Substitutions in a minibinder against a Porphyromonas DUF4286 protein

The target was a DUF4286 domain-containing protein from Porphyromonas.

Target sequence: MDKYIYNITFHVSKAVSKEVLEYIKTSLIPIWNGYSHWDTPRLMRVHTPQEDVEAFALQYEVKSIDRLSEFNEHTDKALLLLLDAYPQKVMPFSVLMQEEVWDA

Starting binder sequence: DAARRLLRSQNEINRRRGRGEEIPESLIEEVKSAARDFVREALATGDPQNIAAAQIVLAAVIIHFAGGEPEPEDLELLNA

A model of the two together, with the target as the first chain:
């Protein structure tokens, strides 16, 4: 069975990275958890050599790929509020990943 | 605003790829254009942290959505 992961990585100016991380934990994730077609959030700090930037990856398992546009309507407001609160300091990069299965 | 365009174009590409649909060249050009504009906006702030964050995402857009083929404009922005 194919398993899809939505990954969004936030590249954040270091000066505001603590505040942005707290917003992700306390506002964004709770709102996104309300969306019934995504589950199992994982939040990770991405270790990077770039000293000016912190990177945080948020991943969700996707129950229904056909509902990604509906996800935008449910979840975009919280994300857009984050972007507007920290103009030019938060750069999201998102990819859809598919779990590859292998026979050992 | 460039950040909103970038987010929306990325999510639409992701949606189409997840459904096995082809990605129109115009959508690839839009995501590249939004990422370039975000770097230009970051450069206008003069804040090296903003600039670094925007440049990382432009590079990721080129690799992930544009086949890893930077244009001269991309190289100029990445080296600014």
């Amino acid at each position: 069975m194919d398993k899809y992961i939505y990954n969004i990585t936030f590249h954040v100016s270091k000066a505001v990275s603590k505040e942005v991380l707290e917003y992700i934990k306390t506002s964004l994730i709770p709102i996104w958890n309300g969306y019934s077609h995504w589950d199992t959030p994982r939040l990770m700090r991405v270790h990077t050599p770039q000293e000016d930037v912190e990177a945080f990856a948020l991943q969700y398992e996707v129950k229904s790929i056909d509902r990604l546009s509906e996800f935008n309507e449910h979840t975009d407001k919280a994300l857009l509020l984050l972007l507007d609160a920290y103009p030019q300091k938060v750069m999201p990069f998102s990819v859809l990943m598919q779990e590859e299965v292998w026979d050992a | 605003d460039a950040a909103r365009r970038l987010l929306r174009s990325q999510n639409e590409i992701n949606r189409r790829r997840g459904r096995g649909e082809e990605i129109p060249e115009s959508l690839i050009e839009e995501v590249k254009s939004a990422a370039r504009d975000f770097v230009r906006e970051a450069l206008a702030t003069g804040d090296p942290q903003n600039i670094a964050a925007a440049q990382i995402v432009l590079a990721a857009v080129i690799i992930h959505f544009a086949g890893g083929e930077p244009e001269p404009e991309d190289l100029e922005l990445l080296n600014a």

All structures and changes in binding were computed, and none was measured.

For the Asn11Asp/Gly18Ala mutant, the interface with the target was predicted to bind better. In binder helix 1, Asp11 kept the asparagine's hydrogen bonds to target Tyr6 and Ser94 and rested against Tyr6, although it lost the bond to Asn72 and lay near the like-charged Asp76. Ala18 added a methyl group against target Ile65, which glycine had hardly reached. Either substitution could have contributed, and this mutant became the parent.

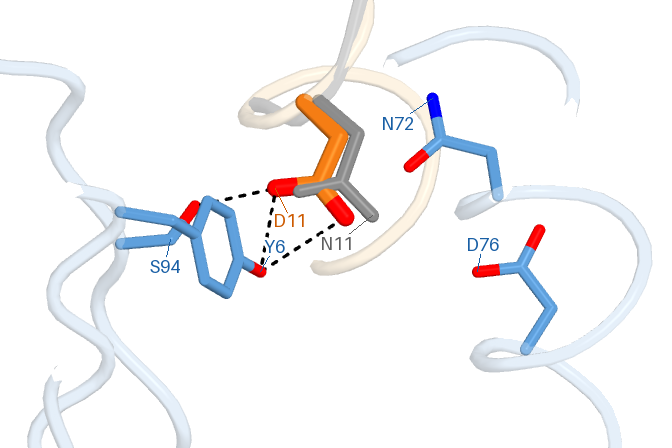
Asn11Asp, with the old side chain in gray, the new one in orange, and target Tyr6, Asn72, Asp76 and Ser94 in blue. Dashes in these pictures mark polar contacts in a single prediction; the description keeps to bonds found in a majority of the models.

The predicted effect of Leu7Val/Asn50Ala on binding was strongly negative. In helix 1, Val7 retained the contact with target Leu79 and also met Pro92. In helix 3, Asn50 had formed hydrogen bonds to target Ser13 and Lys89, whereas alanine scarcely reached the surface. Loss of this polar anchor was the likelier cause, and the parent was kept.

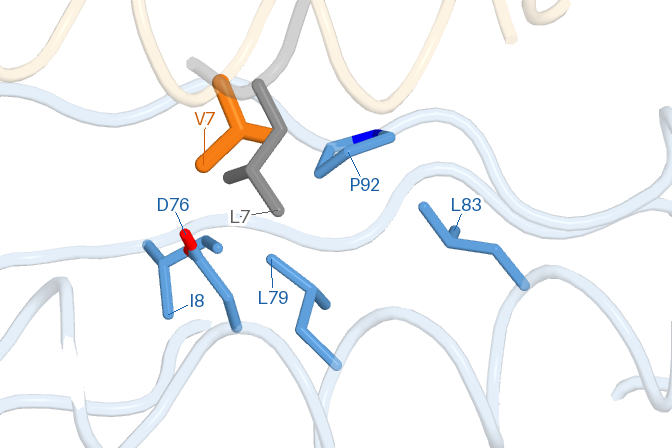
Leu7Val with target Leu79, Leu83 and Pro92.

Asp11Ser/Val61Leu within the binding region disfavored modelled binding to the target. Ser11 hydrogen-bonded to target Asp76 in place of Tyr6 and Ser94, and nearby binder Asn14 lost its hold on the target's Ser94 backbone and Val95. Leu61 in helix 3 lay against target Phe93, as valine had. Relieving the like-charge pairing apparently did not make up for the other changes, and neither substitution was retained.

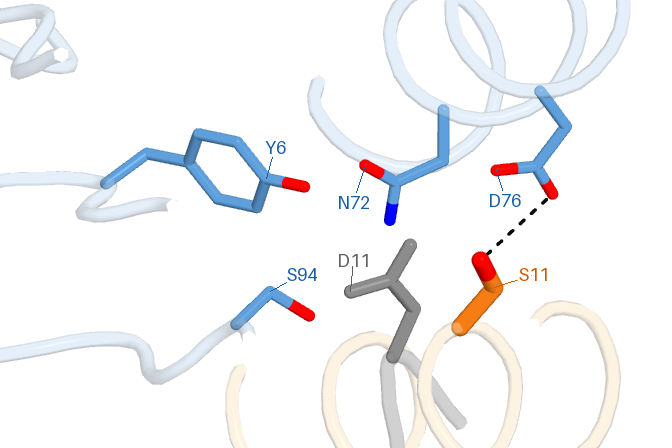
Asp11Ser with target Tyr6, Asn72, Asp76 and Ser94.

For the Ile56Lys/Phe65Met mutant, predicted binding was far worse than for the parent. Ile56 in helix 3 had covered target His11, Gln50 and Val53, but lysine kept only Gln50. Met65, further along the helix, still contacted target Phe93. A flexible, charged side chain was probably a poor replacement for a branched hydrophobic one, and the mutant was discarded.

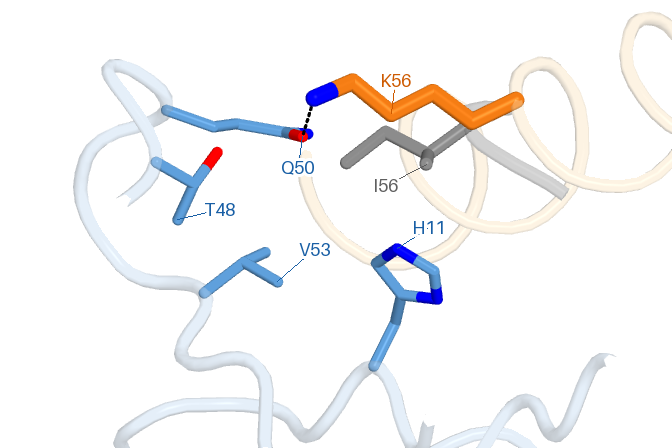
Ile56Lys beside target His11, Gln50 and Val53.

The computed effect of Ala53Arg/Ala60Gln on binding was strongly negative. Ala53 in helix 3 had fitted against target His11 and Val53. Arginine left His11, reached Val12 and Ser13 and bonded to the Gln88 backbone, but brought its positive charge near target Lys89, which may have outweighed those gains. Gln60 kept the contact with target Phe93. The parent was unchanged.

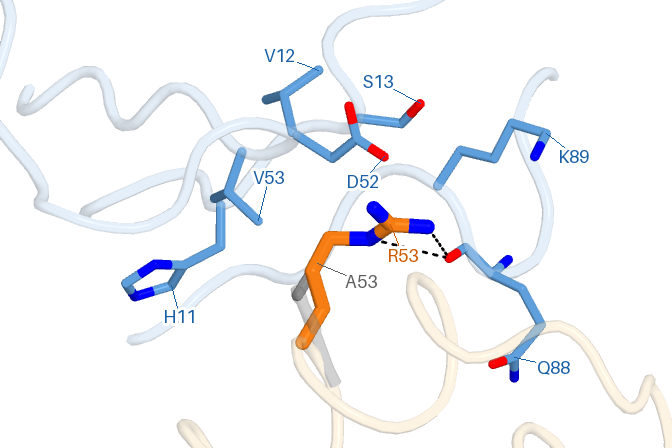
Ala53Arg among target His11, Val53, Gln88 and Lys89.

Gln10Leu/Val57Leu was predicted to disfavor binding to the target strongly. Gln10 in helix 1 had hydrogen-bonded to the backbone of target Pro92 and Ser94. A leucine side chain cannot make such bonds, and only the packing against Phe93 remained. In helix 3, Leu57 kept target Met91 and Phe93 but lost His11. Both losses plausibly mattered, and neither substitution was kept.

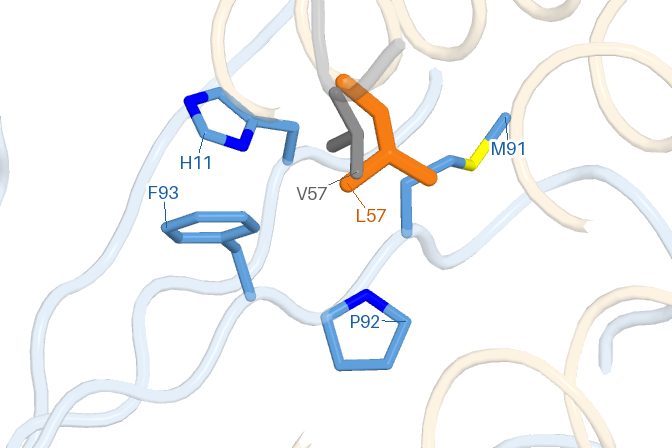
Val57Leu with target His11, Met91, Pro92 and Phe93.

For the Leu7Lys/Pro48Leu mutant, the modelled interface bound far worse. Lys7 still met target Leu79, added Ile8 and hydrogen-bonded to Asn72, but placing a charge among hydrophobic side chains probably carried a desolvation cost. Position 48, at the start of helix 3, only grazed target Asp52 with either residue. The parent was retained.

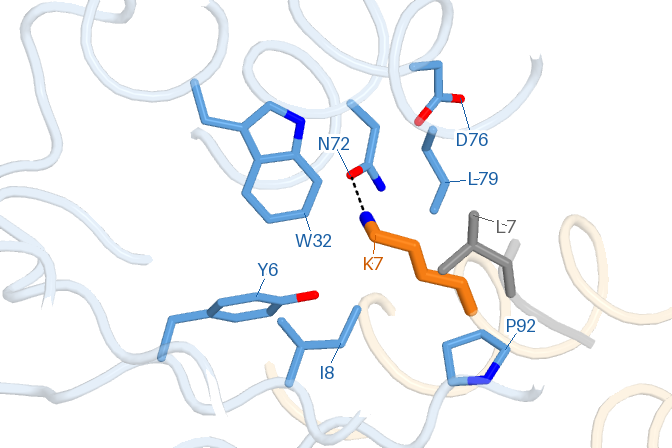
Leu7Lys among target Ile8, Asn72, Asp76 and Leu79.

The effect of Arg8Met/Ala54Glu on predicted binding was strongly negative. Met8 in helix 1 settled against target Asp76, which arginine had only brushed. Glu54 in helix 3 put a carboxylate where alanine had contacted hydrophobic target Met91, a likely mismatch. Binder Gln49 also lost its contacts with target Lys14, and the mutant was set aside.

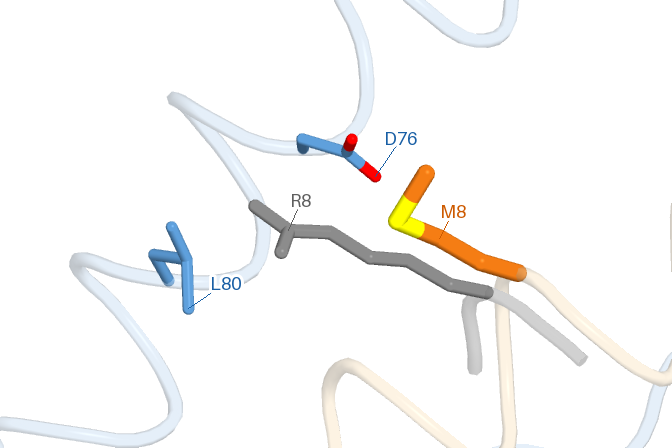
Arg8Met beside target Asp76 and Leu80.

Gln49Glu/Phe65Met within helix 3 was predicted to disfavor binding. Glu49 preserved the glutamine's hydrogen bonds to the backbone of target Lys14 and Ala15 and added a bond to Ser13, but sat close to the acidic Asp52. Met65 remained on target Phe93 without an aromatic ring of its own. Charge repulsion or poorer packing could explain the result, and the parent was kept.

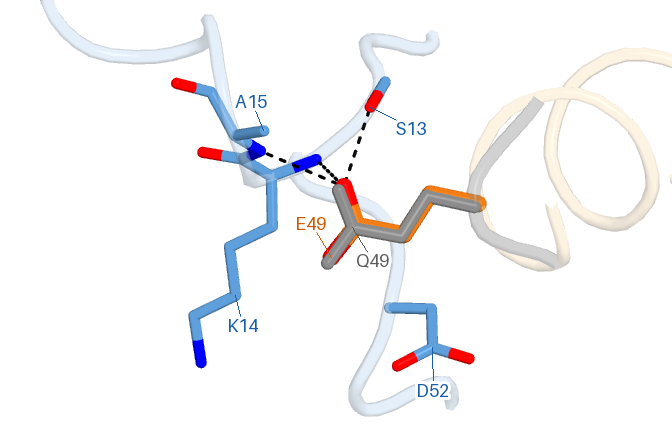
Gln49Glu with target Ser13, Lys14, Ala15 and Asp52.

For the Phe38Tyr/Ala60Leu mutant, the interface was predicted to bind better. Tyr38 in helix 2 preserved the ring's packing against target Gln88 and Met91 and added a hydrogen bond to the Val90 backbone. Leu60 spanned target His11 and Phe93, where alanine had reached only Phe93. Each substitution extended an existing contact, so both may have helped. This mutant became the parent.

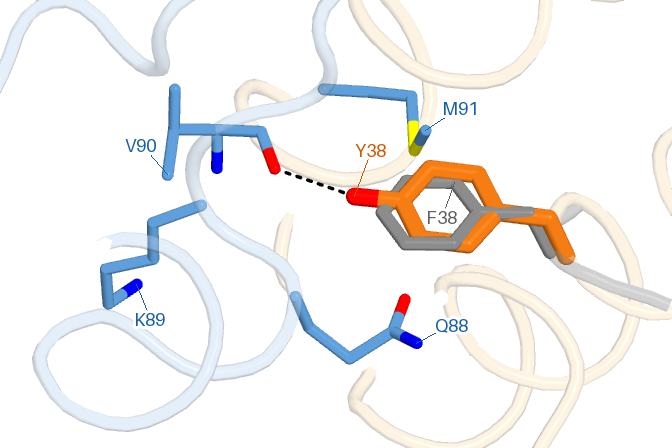
Phe38Tyr with target Gln88, Lys89, Val90 and Met91.

The modelled effect of Val57Met on binding was strongly negative. Valine had sat against target His11 and Met91, whereas methionine exchanged His11 for Phe93. Binder Leu6 also parted from target Met91, and binder Gln10 lost its bond to the Pro92 backbone. Together with the earlier leucine, this single substitution suggested that the site had little room beyond valine, which was retained.

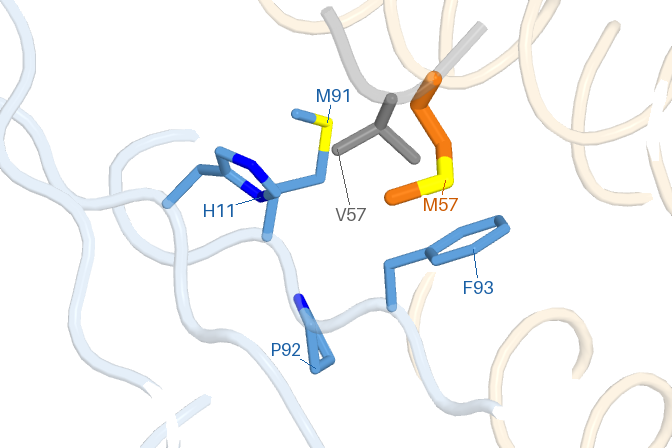
Val57Met among target His11, Met91, Pro92 and Phe93.

Asn14Trp/Ala53Glu strongly disfavored predicted binding to the target. Asn14 in helix 1 had hydrogen-bonded to target Ser94 and contacted Val95, while Ala53 had rested on target Val53. The mutant could not be placed reliably on the target, so its contacts offered no explanation. It was not carried forward.

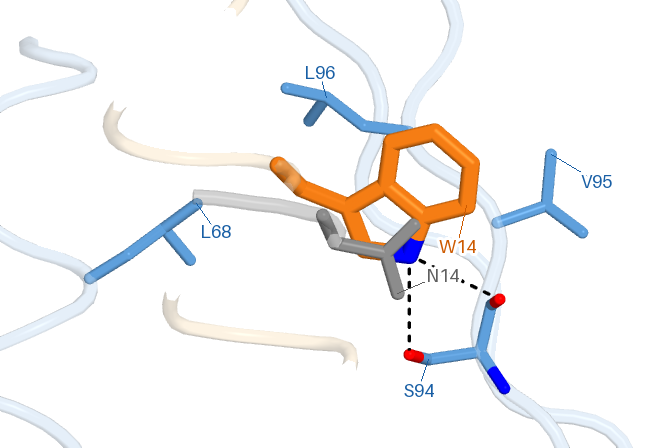
Asn14Trp with target Leu68, Ser94, Val95 and Leu96.

For the Ala53Leu/Leu60Gln mutant, computed binding was about the same as for the parent. Leu53 kept target Val53 and added His11, Val12 and Lys89, while Gln60 lost His11 and kept Phe93. Binder Tyr38 also lost its bond to target Val90. Hydrophobic gains at position 53 may have offset the losses, and the parent stayed in place.

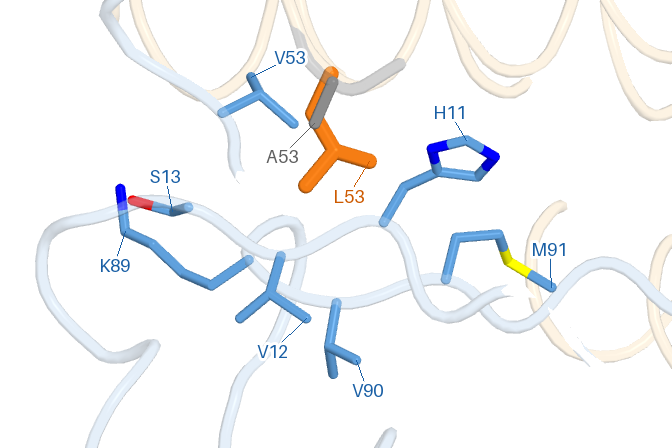
Ala53Leu among target His11, Val12, Val53 and Lys89.

The predicted effect of Gln49Glu/Leu60Ala on binding was strongly negative. Glu49 again gained a hydrogen bond to target Ser13 while approaching the like-charged Asp52. Returning position 60 to alanine removed its contact with target His11. The result fitted a preference for a neutral residue at 49 and a larger one at 60, without separating the two, and both substitutions were dropped.

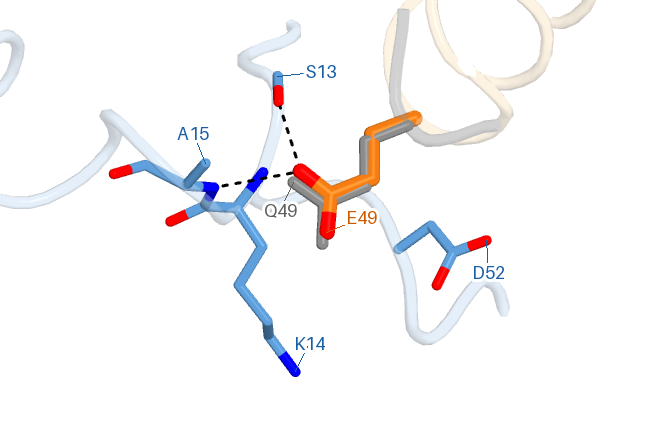
Gln49Glu beside target Ser13, Lys14, Ala15 and Asp52.

Ala52Tyr within helix 3 strongly disfavored modelled binding. Tyrosine contacted target Gln50, as alanine had, but binder Gln49 lost its packing against target Lys14, and binder Asn50 and Gln10 lost backbone-mediated bonds with target Ser13 and Pro92, respectively. The bulky ring probably disturbed the seating of the binder. Alanine was kept.

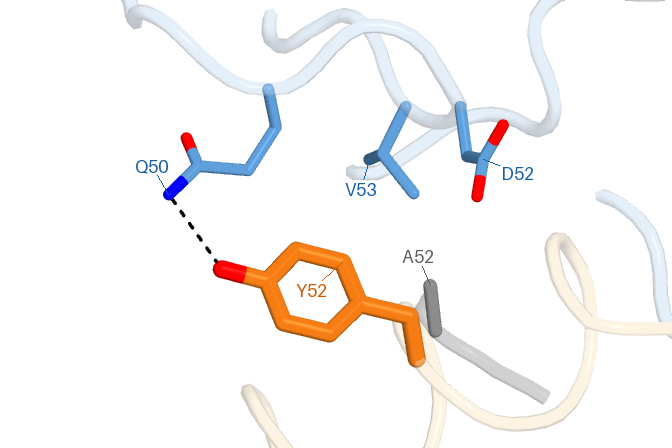
Ala52Tyr with target Gln50, Asp52 and Val53.

For the Leu60Phe/Phe65Ile mutant, the interface was predicted to bind far worse. Phe60 retained target Phe93 but lost His11, and Ile65 made no stable contact where phenylalanine had met Phe93. The binder shifted on the target, and its Gln10 lost the bond to the Pro92 backbone. Side-chain shape, beyond hydrophobicity alone, appeared to matter here, and the parent was retained.

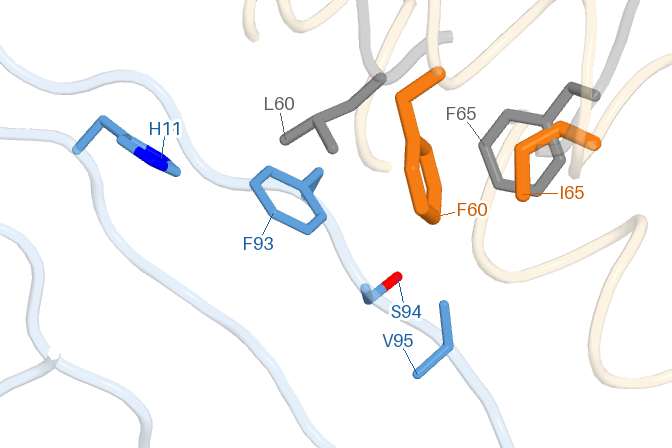
Leu60Phe/Phe65Ile with target His11, Phe93, Ser94 and Val95.

The computed effect of Ala18Gly/Glu41Ala on binding was roughly neutral. Gly18 gave up the packing against target Ile65, and Ala41 in helix 2 replaced a hydrogen bond to target Gln88 with simple contact. Either these interactions contributed little, or gains such as a salt bridge from binder Arg8 to target Asp76 compensated. The parent was unchanged.

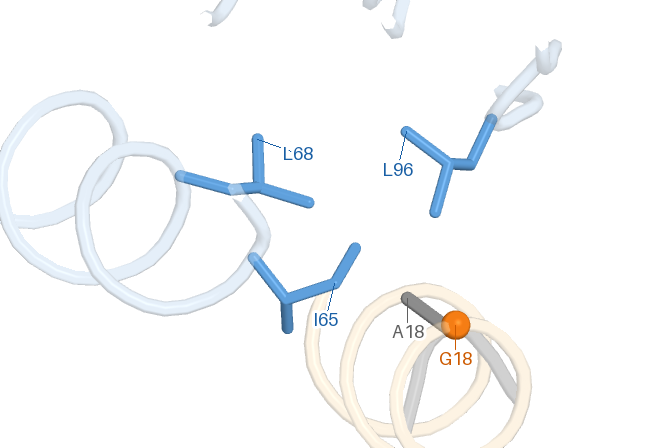
Ala18Gly beside target Ile65, Leu68 and Leu96.

Arg15Glu within helix 1 was predicted to favor binding to the target. In the parent, arginine had only skimmed target Ser69 and Asn72, whereas glutamate lay against Leu68 and Ser69 and hydrogen-bonded to Asn72. Binder Asp11 and Asn14 gave up bonds to the target Ser94 side chain and gained contacts with Asn72 and Tyr6, respectively. A shorter side chain able to accept a hydrogen bond apparently suited this target helix, and the substitution was kept.

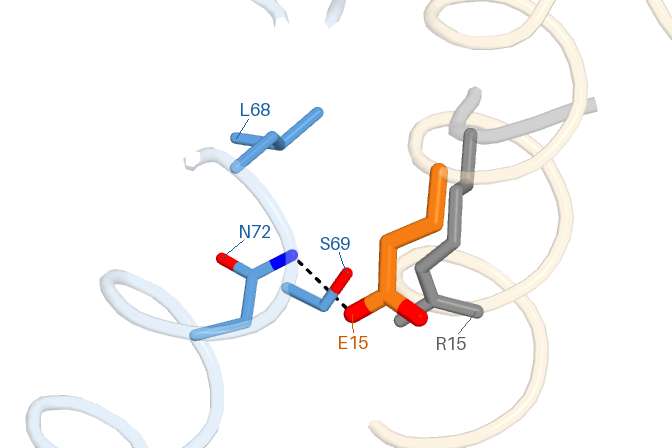
Arg15Glu with target Leu68, Ser69 and Asn72.

The best design overall carried Asn11Asp/Arg15Glu/Gly18Ala/Phe38Tyr/Ala60Leu. It was predicted to bind far better than the starting design, with a confidently modelled interface.

Final binder sequence: DAARRLLRSQDEINERRARGEEIPESLIEEVKSAARDYVREALATGDPQNIAAAQIVLALVIIHFAGGEPEPEDLELLNA

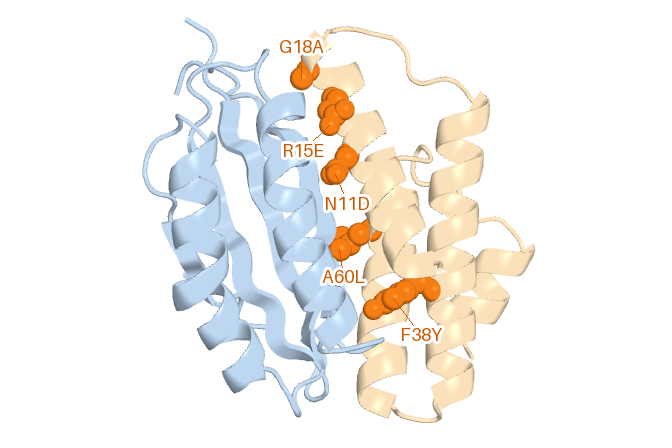
The final complex, with the target in pale blue, the binder in pale orange and side chains that differ from the start as orange spheres.

Overall, the predictions favored a closely fitted hydrophobic face on binder helix 3, with Ile56, Val57 and Leu60 covering target His11, Val53, Met91 and Phe93, and with binder Val61, His64 and Phe65 also meeting Phe93. In helix 1, Leu7 supplied nonpolar contact with target Leu79. Around this core they favored hydrogen-bonding side chains: Gln10, Asn14 and Tyr38 for the backbone of the target strand from Val90 to Ser94, the neutral amides Gln49 and Asn50 for target Ser13 to Ala15, and Asp11 and Glu15 beside target Asn72. Only the gain from Glu15 was isolated, as the other retained substitutions arrived in pairs.

The predictions most directly disfavored extra bulk at binder positions 52 and 57. Paired substitutions also argued against charges at positions 7, 53, 54 and 56, an acid at 49 beside target Asp52, and removal of the amides at 10 and 50. Positions 18 and 41 appeared more tolerant, as did position 53 when its side chain remained nonpolar.